# A nanobody on an AraC-like ligand binding domain

The starting design is a 115-residue nanobody directed at a bacterial AraC-like ligand binding domain-containing protein. All structures and binding effects here are computed predictions, not laboratory measurements.

Target sequence: MNKIDFKTFEREALASGHDEALERRWEPNSQQGTHSHPFDAEAVVVQGEMWLTCKGTTRHLLPGDTFTLERGELHEERYGPVGATYWVARRNAVKREQGASTPDEKSVL

Starting design: QLQLVESGGGLVQAGGSMRLSCAASRNVNNSVMGWHRQAPGKQRELVAKIYGDVTNYADSVKGRFTISRDNTKNTVYLQMNSLKVEDTAVYYCAAYDFVRGDSYWGQGTQVTVSS

The two are predicted to dock like this:
Amino acid sequence: MNKIDFKTFEREALASGHDEALERRWEPNSQQGTHSHPFDAEAVVVQGEMWLTCKGTTRHLLPGDTFTLERGELHEERYGPVGATYWVARRNAVKREQGASTPDEKSVL
Amino acid sequence: QLQLVESGGGLVQAGGSMRLSCAASRNVNNSVMGWHRQAPGKQRELVAKIYGDVTNYADSVKGRFTISRDNTKNTVYLQMNSLKVEDTAVYYCAAYDFVRGDSYWGQGTQVTVSS
Repeated sequence: MNKIDFKTFEREALASGHDEALERRWEPNSQQGTHSHPFDAEAVVVQGEMWLTCKGTTRHLLPGDTFTLERGELHEERYGPVGATYWVARRNAVKREQGASTPDEKSVL
Repeated sequence: QLQLVESGGGLVQAGGSMRLSCAASRNVNNSVMGWHRQAPGKQRELVAKIYGDVTNYADSVKGRFTISRDNTKNTVYLQMNSLKVEDTAVYYCAAYDFVRGDSYWGQGTQVTVSS
């Protein structure tokens, strides 16, 4: 079987000009209320399921589904009964461990 | 940049099988690959898509169609079994490079299912 792993995703994301790539794992039935972040995000769901609400529209996202969020875009998330994992590429992300200052950044999708 | 070339379409009797192939001109490992179809007078619709080993299907084809890929050949397949007249359409291969925001489409291949 031909598979893709996170390292391949990360390599392609960085090659396309994204600043970082992350694997995000979310616990069953967790929720993130309306929020935004100062980076653009391009993501693909790889396990589980989630609901993403943006601009008044809710999308049900399954493995293989992609989504895009522009910086500053308000959204909220709900995760299914087995949680979810997505891979996300970020542009203009601020590195937290290296002293970059983003006092109003939220650590979400 | 990326070219997609479909093959394998043609005429088949209802209940029959057919396999479509889509050759990509370069590596597409980190793209969502898919098959769409457009019947006369209808909007193009997603049939099946694959990313890595993860597949999704339209409800109308579940259990009858199988999408697969061979990354060593940069090729995506659609195995269509138990074909119905309603499956008659032009079938398009698509690639979505979501980290770059780029979509690519093949030229389409006609599948005609006769009763």

Numbering runs sequentially along each chain, without an antibody scheme. In the binder's CDR1, N30 rests on target I4, F9 and E12. CDR2 lies across target V44, P63 and D65 and reaches the target's N-terminus. CDR3 spans the target's strand residues A43, V44 and T66 and its helical face from F9 to S16. Each trial is compared with the parent sequence, meaning the best design so far.

## CDR1 and CDR2 against the target's strands

Q: Binder V32 only grazes target G64 and T66. Should V32W go into an affinity-maturation round?

A: No; it is predicted to undermine binding severely. No reliable pose emerges, perhaps because tryptophan is too bulky for this space.

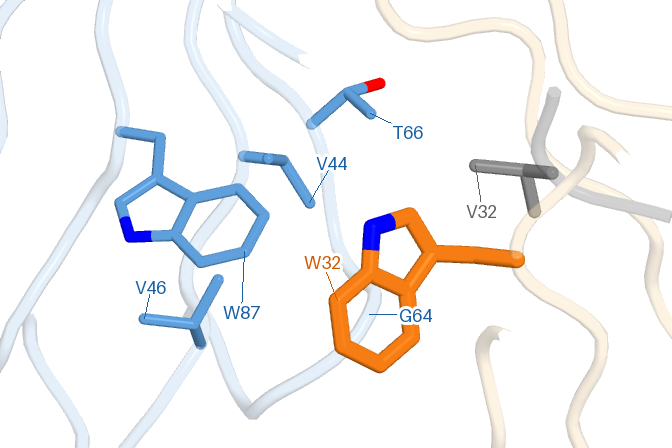
V32W, with the old side chain in gray, the new one in orange, and target V44, V46, G64, T66 and W87 in blue. Dashes in these pictures mark polar contacts in a single prediction; the description keeps to bonds found in a majority of the models.

Q: Binder V54 rests on target P63. Suppose V54I were introduced: what would happen to binding?

A: It is predicted to improve greatly, and V54I joins the parent sequence. Isoleucine keeps P63 and also reaches target V46, so its extra carbon probably fills a nonpolar gap.

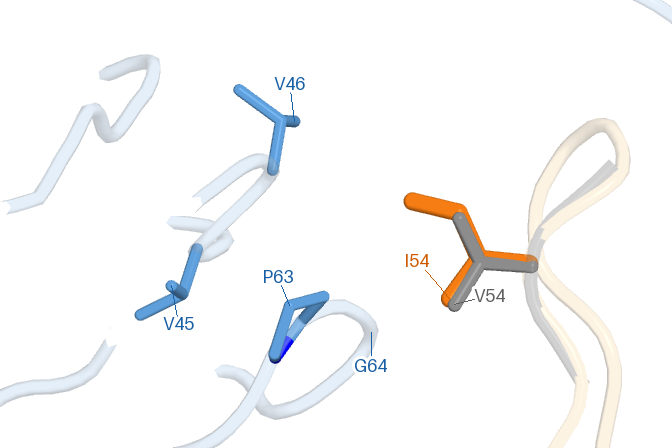
V54I near target V46 and P63, with the old binder laid onto the new pose.

## CDR3 and CDR2 around the helical face

Q: Binder R100 forms a salt bridge with target E12 and leans on S16. Does R100E make this a weaker binder?

A: Yes, a far weaker one by prediction. Both contacts disappear and the glutamate merely brushes target E42, although binder Y51 gains target W87. Repulsion from E12 is a likely cause.

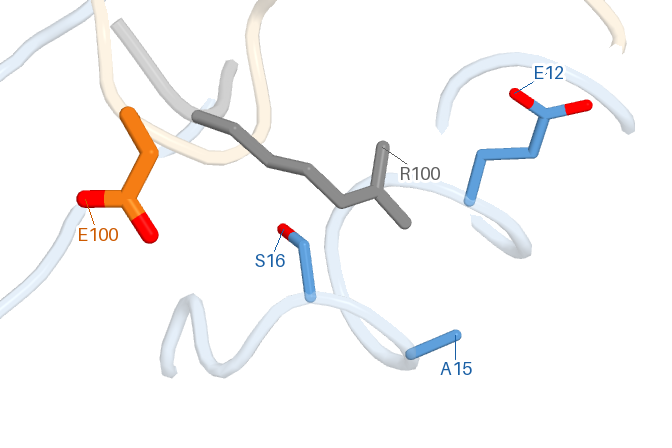
R100E beside target E12, A15 and S16.

Q: Binder D102 has no steady contact with the target. Does D102E help or harm binding?

A: It is predicted to help, and D102E is carried forward. The glutamate makes no lasting contact either, but binder D53 picks up target K3 and binder V99 picks up target S16. The effect may be indirect; the contacts do not settle it.

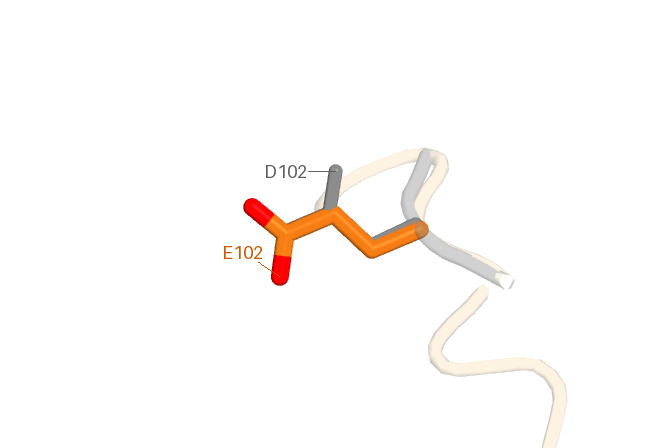
D102E, with no target residue close enough to be drawn.

Q: Binder G52 lightly touches target N2 and I4. Is G52I a gain-of-affinity mutation?

A: Yes, computed affinity improves, and G52I enters the parent sequence. Isoleucine settles against target D5 and W87, and binder V99 gains target E12. Binder N30 and Y51 lose target I4, and binder D53 loses target K3. Nonpolar contact with the tryptophan ring plausibly outweighs those losses.

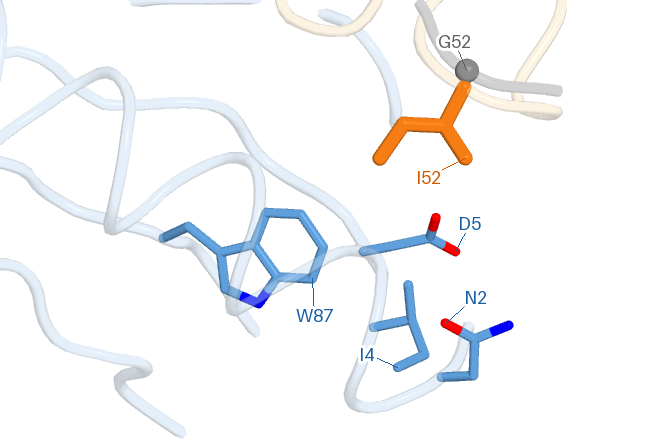
G52I among target N2, I4, D5 and W87.

Q: Binder R100 still engages target E12 and S16. Should R100K go into affinity maturation?

A: No; modelled binding weakens. Lysine keeps S16 but loses the salt bridge, suggesting that arginine's reach and broad guanidinium group matter as well as its charge.

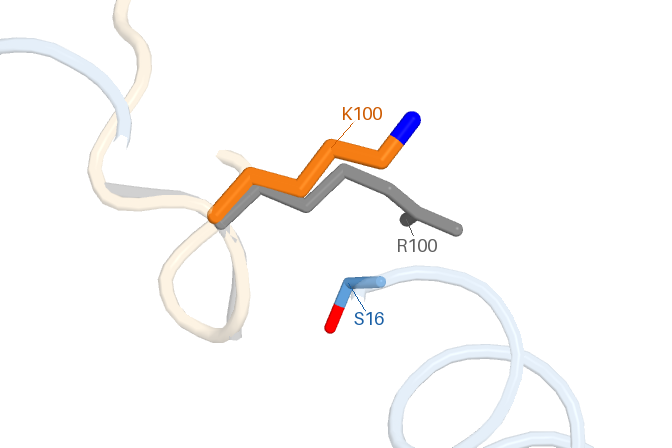
R100K beside target S16, with the old binder laid onto the new pose.

## The nonpolar patch and its charged borders

Q: Binder F98 sits against target F9, A43, V44 and T66. What would happen to binding with F98L?

A: It is expected to weaken sharply. Leucine loses A43 and keeps the other three, while binder Y96 gains target T66. A smaller, branched side chain probably fills this patch less well than a flat ring.

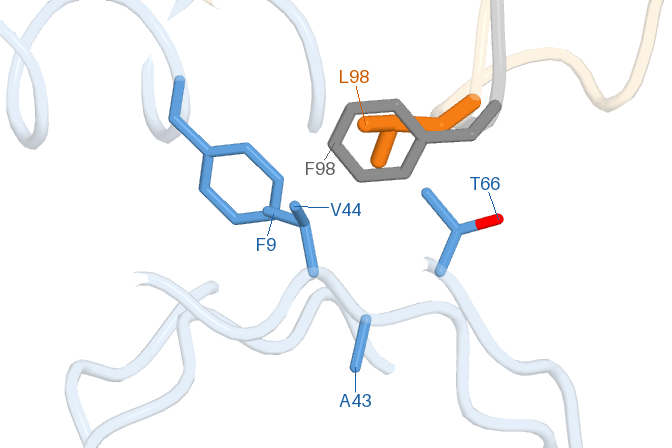
F98L against target F9, A43, V44 and T66.

Q: Binder I54 lies on target V46 and P63. Might I54L make the binder weaker?

A: Not weaker, just about equivalent in the prediction, so isoleucine stays. Leucine keeps both contacts and adds target M1 and G64. The two equally sized side chains seem to cover the important surface similarly.

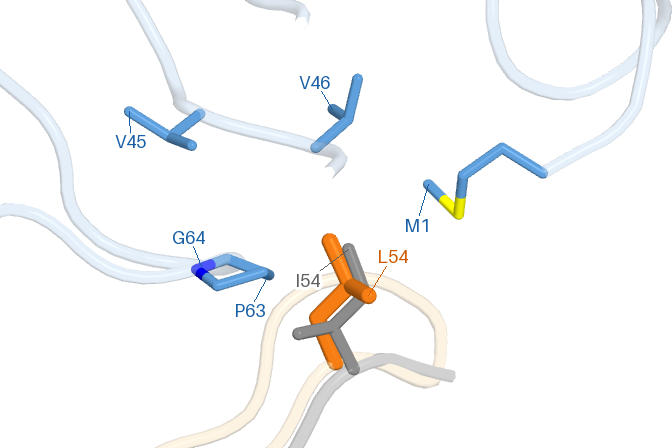
I54L near target M1, V46, P63 and G64.

Q: Return to binder R100, paired with target E12 and touching S16. Put plainly, does R100L help or harm?

A: It harms predicted binding badly. Leucine holds S16 but cannot form the salt bridge, and binder V99 loses target E12 too. Lysine's milder setback suggests that positive charge is useful here even without a direct pairing.

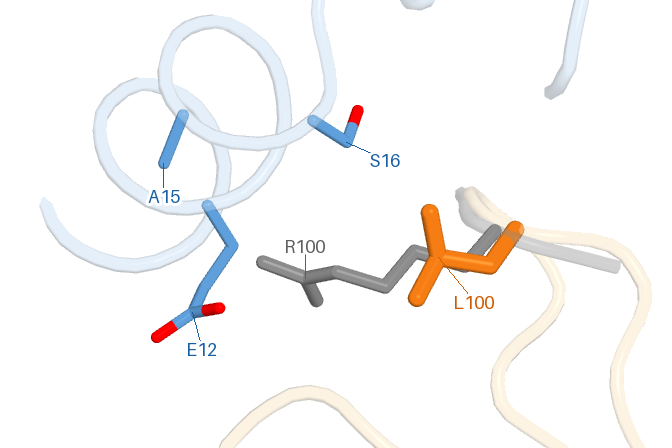
R100L beside target E12, A15 and S16.

Q: Binder Y51 presses against target V44 and W87. Does Y51I bring a gain in affinity?

A: No, computed affinity falls steeply, and the binder cannot be placed with confidence. Isoleucine may lack the reach and flat surface to span those two residues.

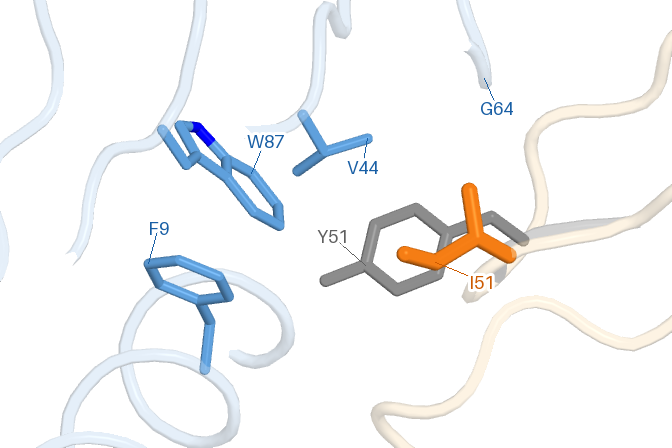
Y51I near target F9, V44, G64 and W87.

Q: Binder K49 forms a salt bridge with target D65. Does K49E belong in a maturation round?

A: No; predicted binding is far worse, with no dependable pose. The mutation presumably turns attraction to D65 into repulsion.

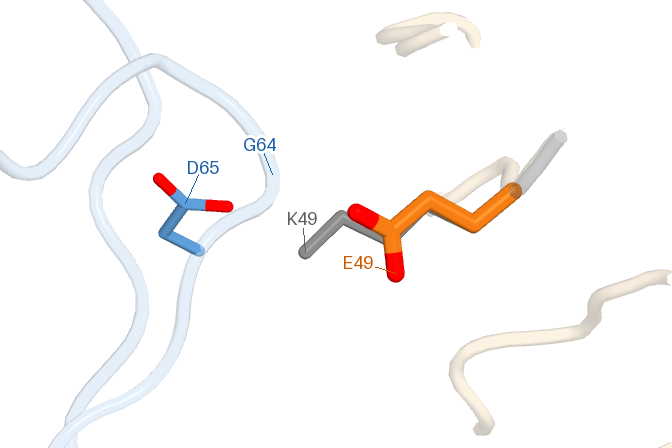
K49E near target G64 and D65, with the variant laid onto the earlier design's pose.

Q: Binder F98 covers target F9, A43, V44 and T66. Suppose F98M were made: how would binding respond?

A: It is predicted to weaken, though less than with leucine. Methionine also loses A43, while binder Y96 gains target T66 and binder V99 gains a backbone hydrogen bond to target H18. Its flexible chain may imitate the ring somewhat better.

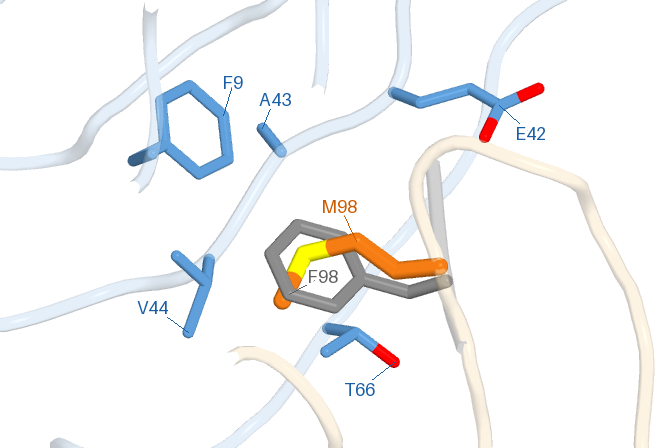
F98M against target F9, A43, V44 and T66.

Q: The ring of binder Y51 meets target V44 and W87. Would Y51M give a weaker binder?

A: Yes, a much weaker one as modelled, with no trustworthy pose. Since neither methionine nor isoleucine substitutes, hydrophobicity alone seems insufficient. Tyrosine's ring, and possibly its hydroxyl, may be needed.

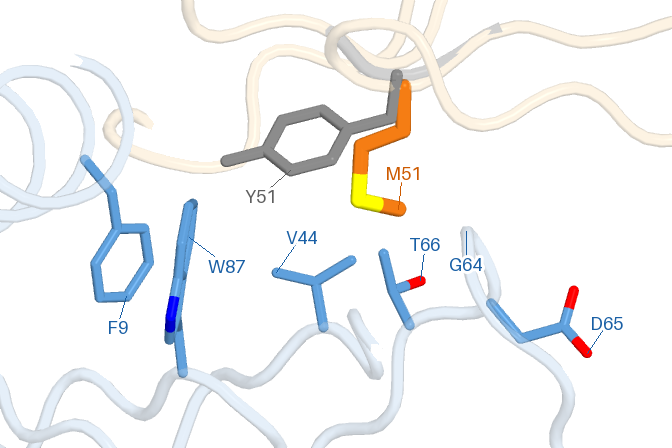
Y51M near target F9, V44 and W87, with the variant laid onto the earlier design's pose.

Q: Take binder F98 again, on target F9, A43, V44 and T66. Does F98N help or harm?

A: It does great harm to predicted binding and leaves the pose uncertain. A short polar amide is probably a poor match for this largely nonpolar surface.

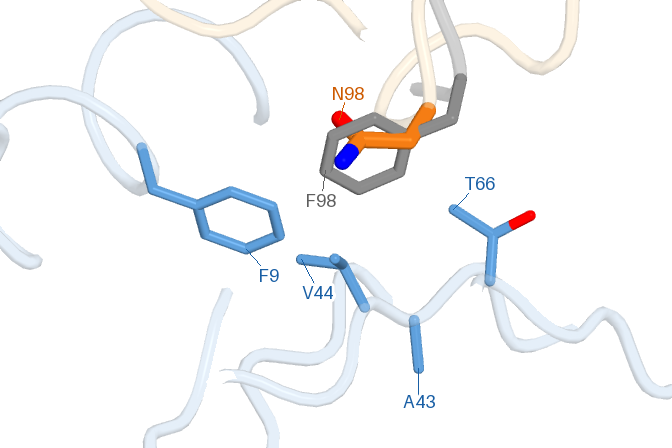
F98N with target F9, A43, V44 and T66.

## The target's P63 loop and helical face

Q: Binder I54 touches target V46 and P63. Is I54W a gain-of-affinity mutation?

A: No, it greatly reduces computed affinity. Tryptophan keeps both contacts and adds target M1 and G64, but binder Y51 trades target W87 for G64. Leucine added the same two contacts harmlessly, so the likely problem is bulk disturbing Y51.

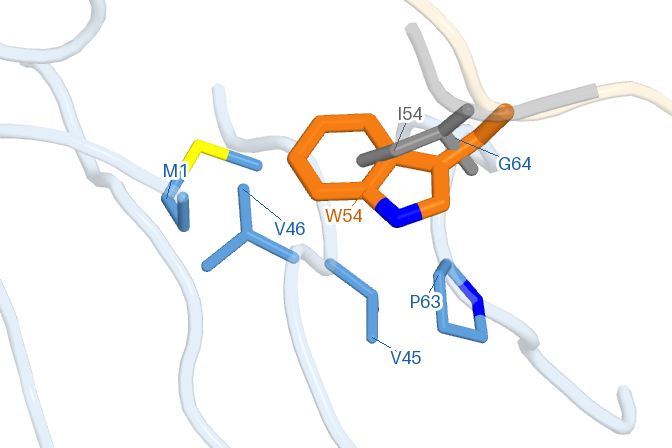
I54W near target M1, V46, P63 and G64.

Q: Binder N56 hydrogen-bonds to the backbone of target P63. Should N56S go into affinity maturation?

A: It is optional; predicted binding is about the same, and the parent sequence keeps asparagine. Serine makes no stable target contact, which suggests that the hydrogen bond contributes little.

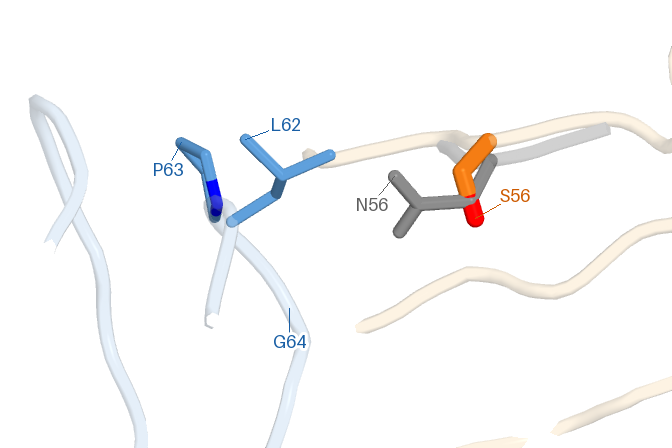
N56S beside target L62, P63 and G64.

Q: Binder V99 nestles among target F9, E12, A13 and S16, with a backbone hydrogen bond to S16. What would V99N do to binding?

A: It is expected to weaken it greatly. Asparagine hydrogen-bonds to E12 and still touches S16, but loses F9, A13 and the backbone bond. Binder R100 loses both its target contacts, while binder Y96 gains target T66. The new hydrogen bond apparently cannot repay the lost packing and salt bridge.

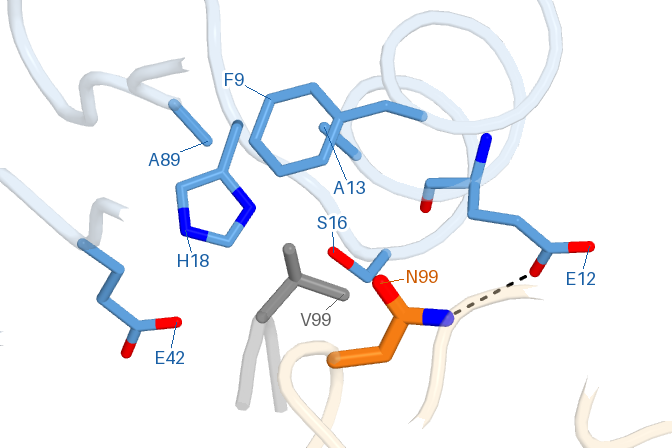
V99N among target F9, E12, A13 and S16.

## The whole interface

The best design is V54I+D102E+G52I, predicted to bind far better than the start and with a confidently modelled interface.

Final sequence: QLQLVESGGGLVQAGGSMRLSCAASRNVNNSVMGWHRQAPGKQRELVAKIYIDITNYADSVKGRFTISRDNTKNTVYLQMNSLKVEDTAVYYCAAYDFVRGESYWGQGTQVTVSS

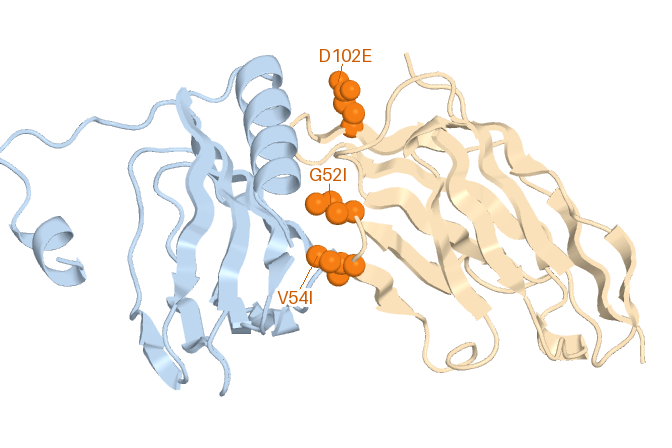
The final complex, with the target in pale blue, the binder in pale orange and the side chains changed by V54I+D102E+G52I as orange spheres.

The predictions favor a nonpolar core flanked by two positive charges. In the core, they prefer aromatic Y51 on target V44 and W87, and aromatic F98 on target F9, A43, V44 and T66. Around these, they favor moderately sized aliphatic side chains: I52 on target W87, isoleucine or leucine at binder position 54 on target V46 and P63, and V99 against the target's helical face. Binder K49 pairs with target D65, and binder R100, preferred over lysine, pairs with target E12. Glutamate is favored over aspartate at binder position 102 for unclear reasons, while position 56 accepts asparagine or serine.

In the binder, the predictions argue against tryptophan at 32 or 54, losing the rings at 51 or 98, polar asparagine at 98 or 99, reversing the charge at 49, and removing or reversing it at 100.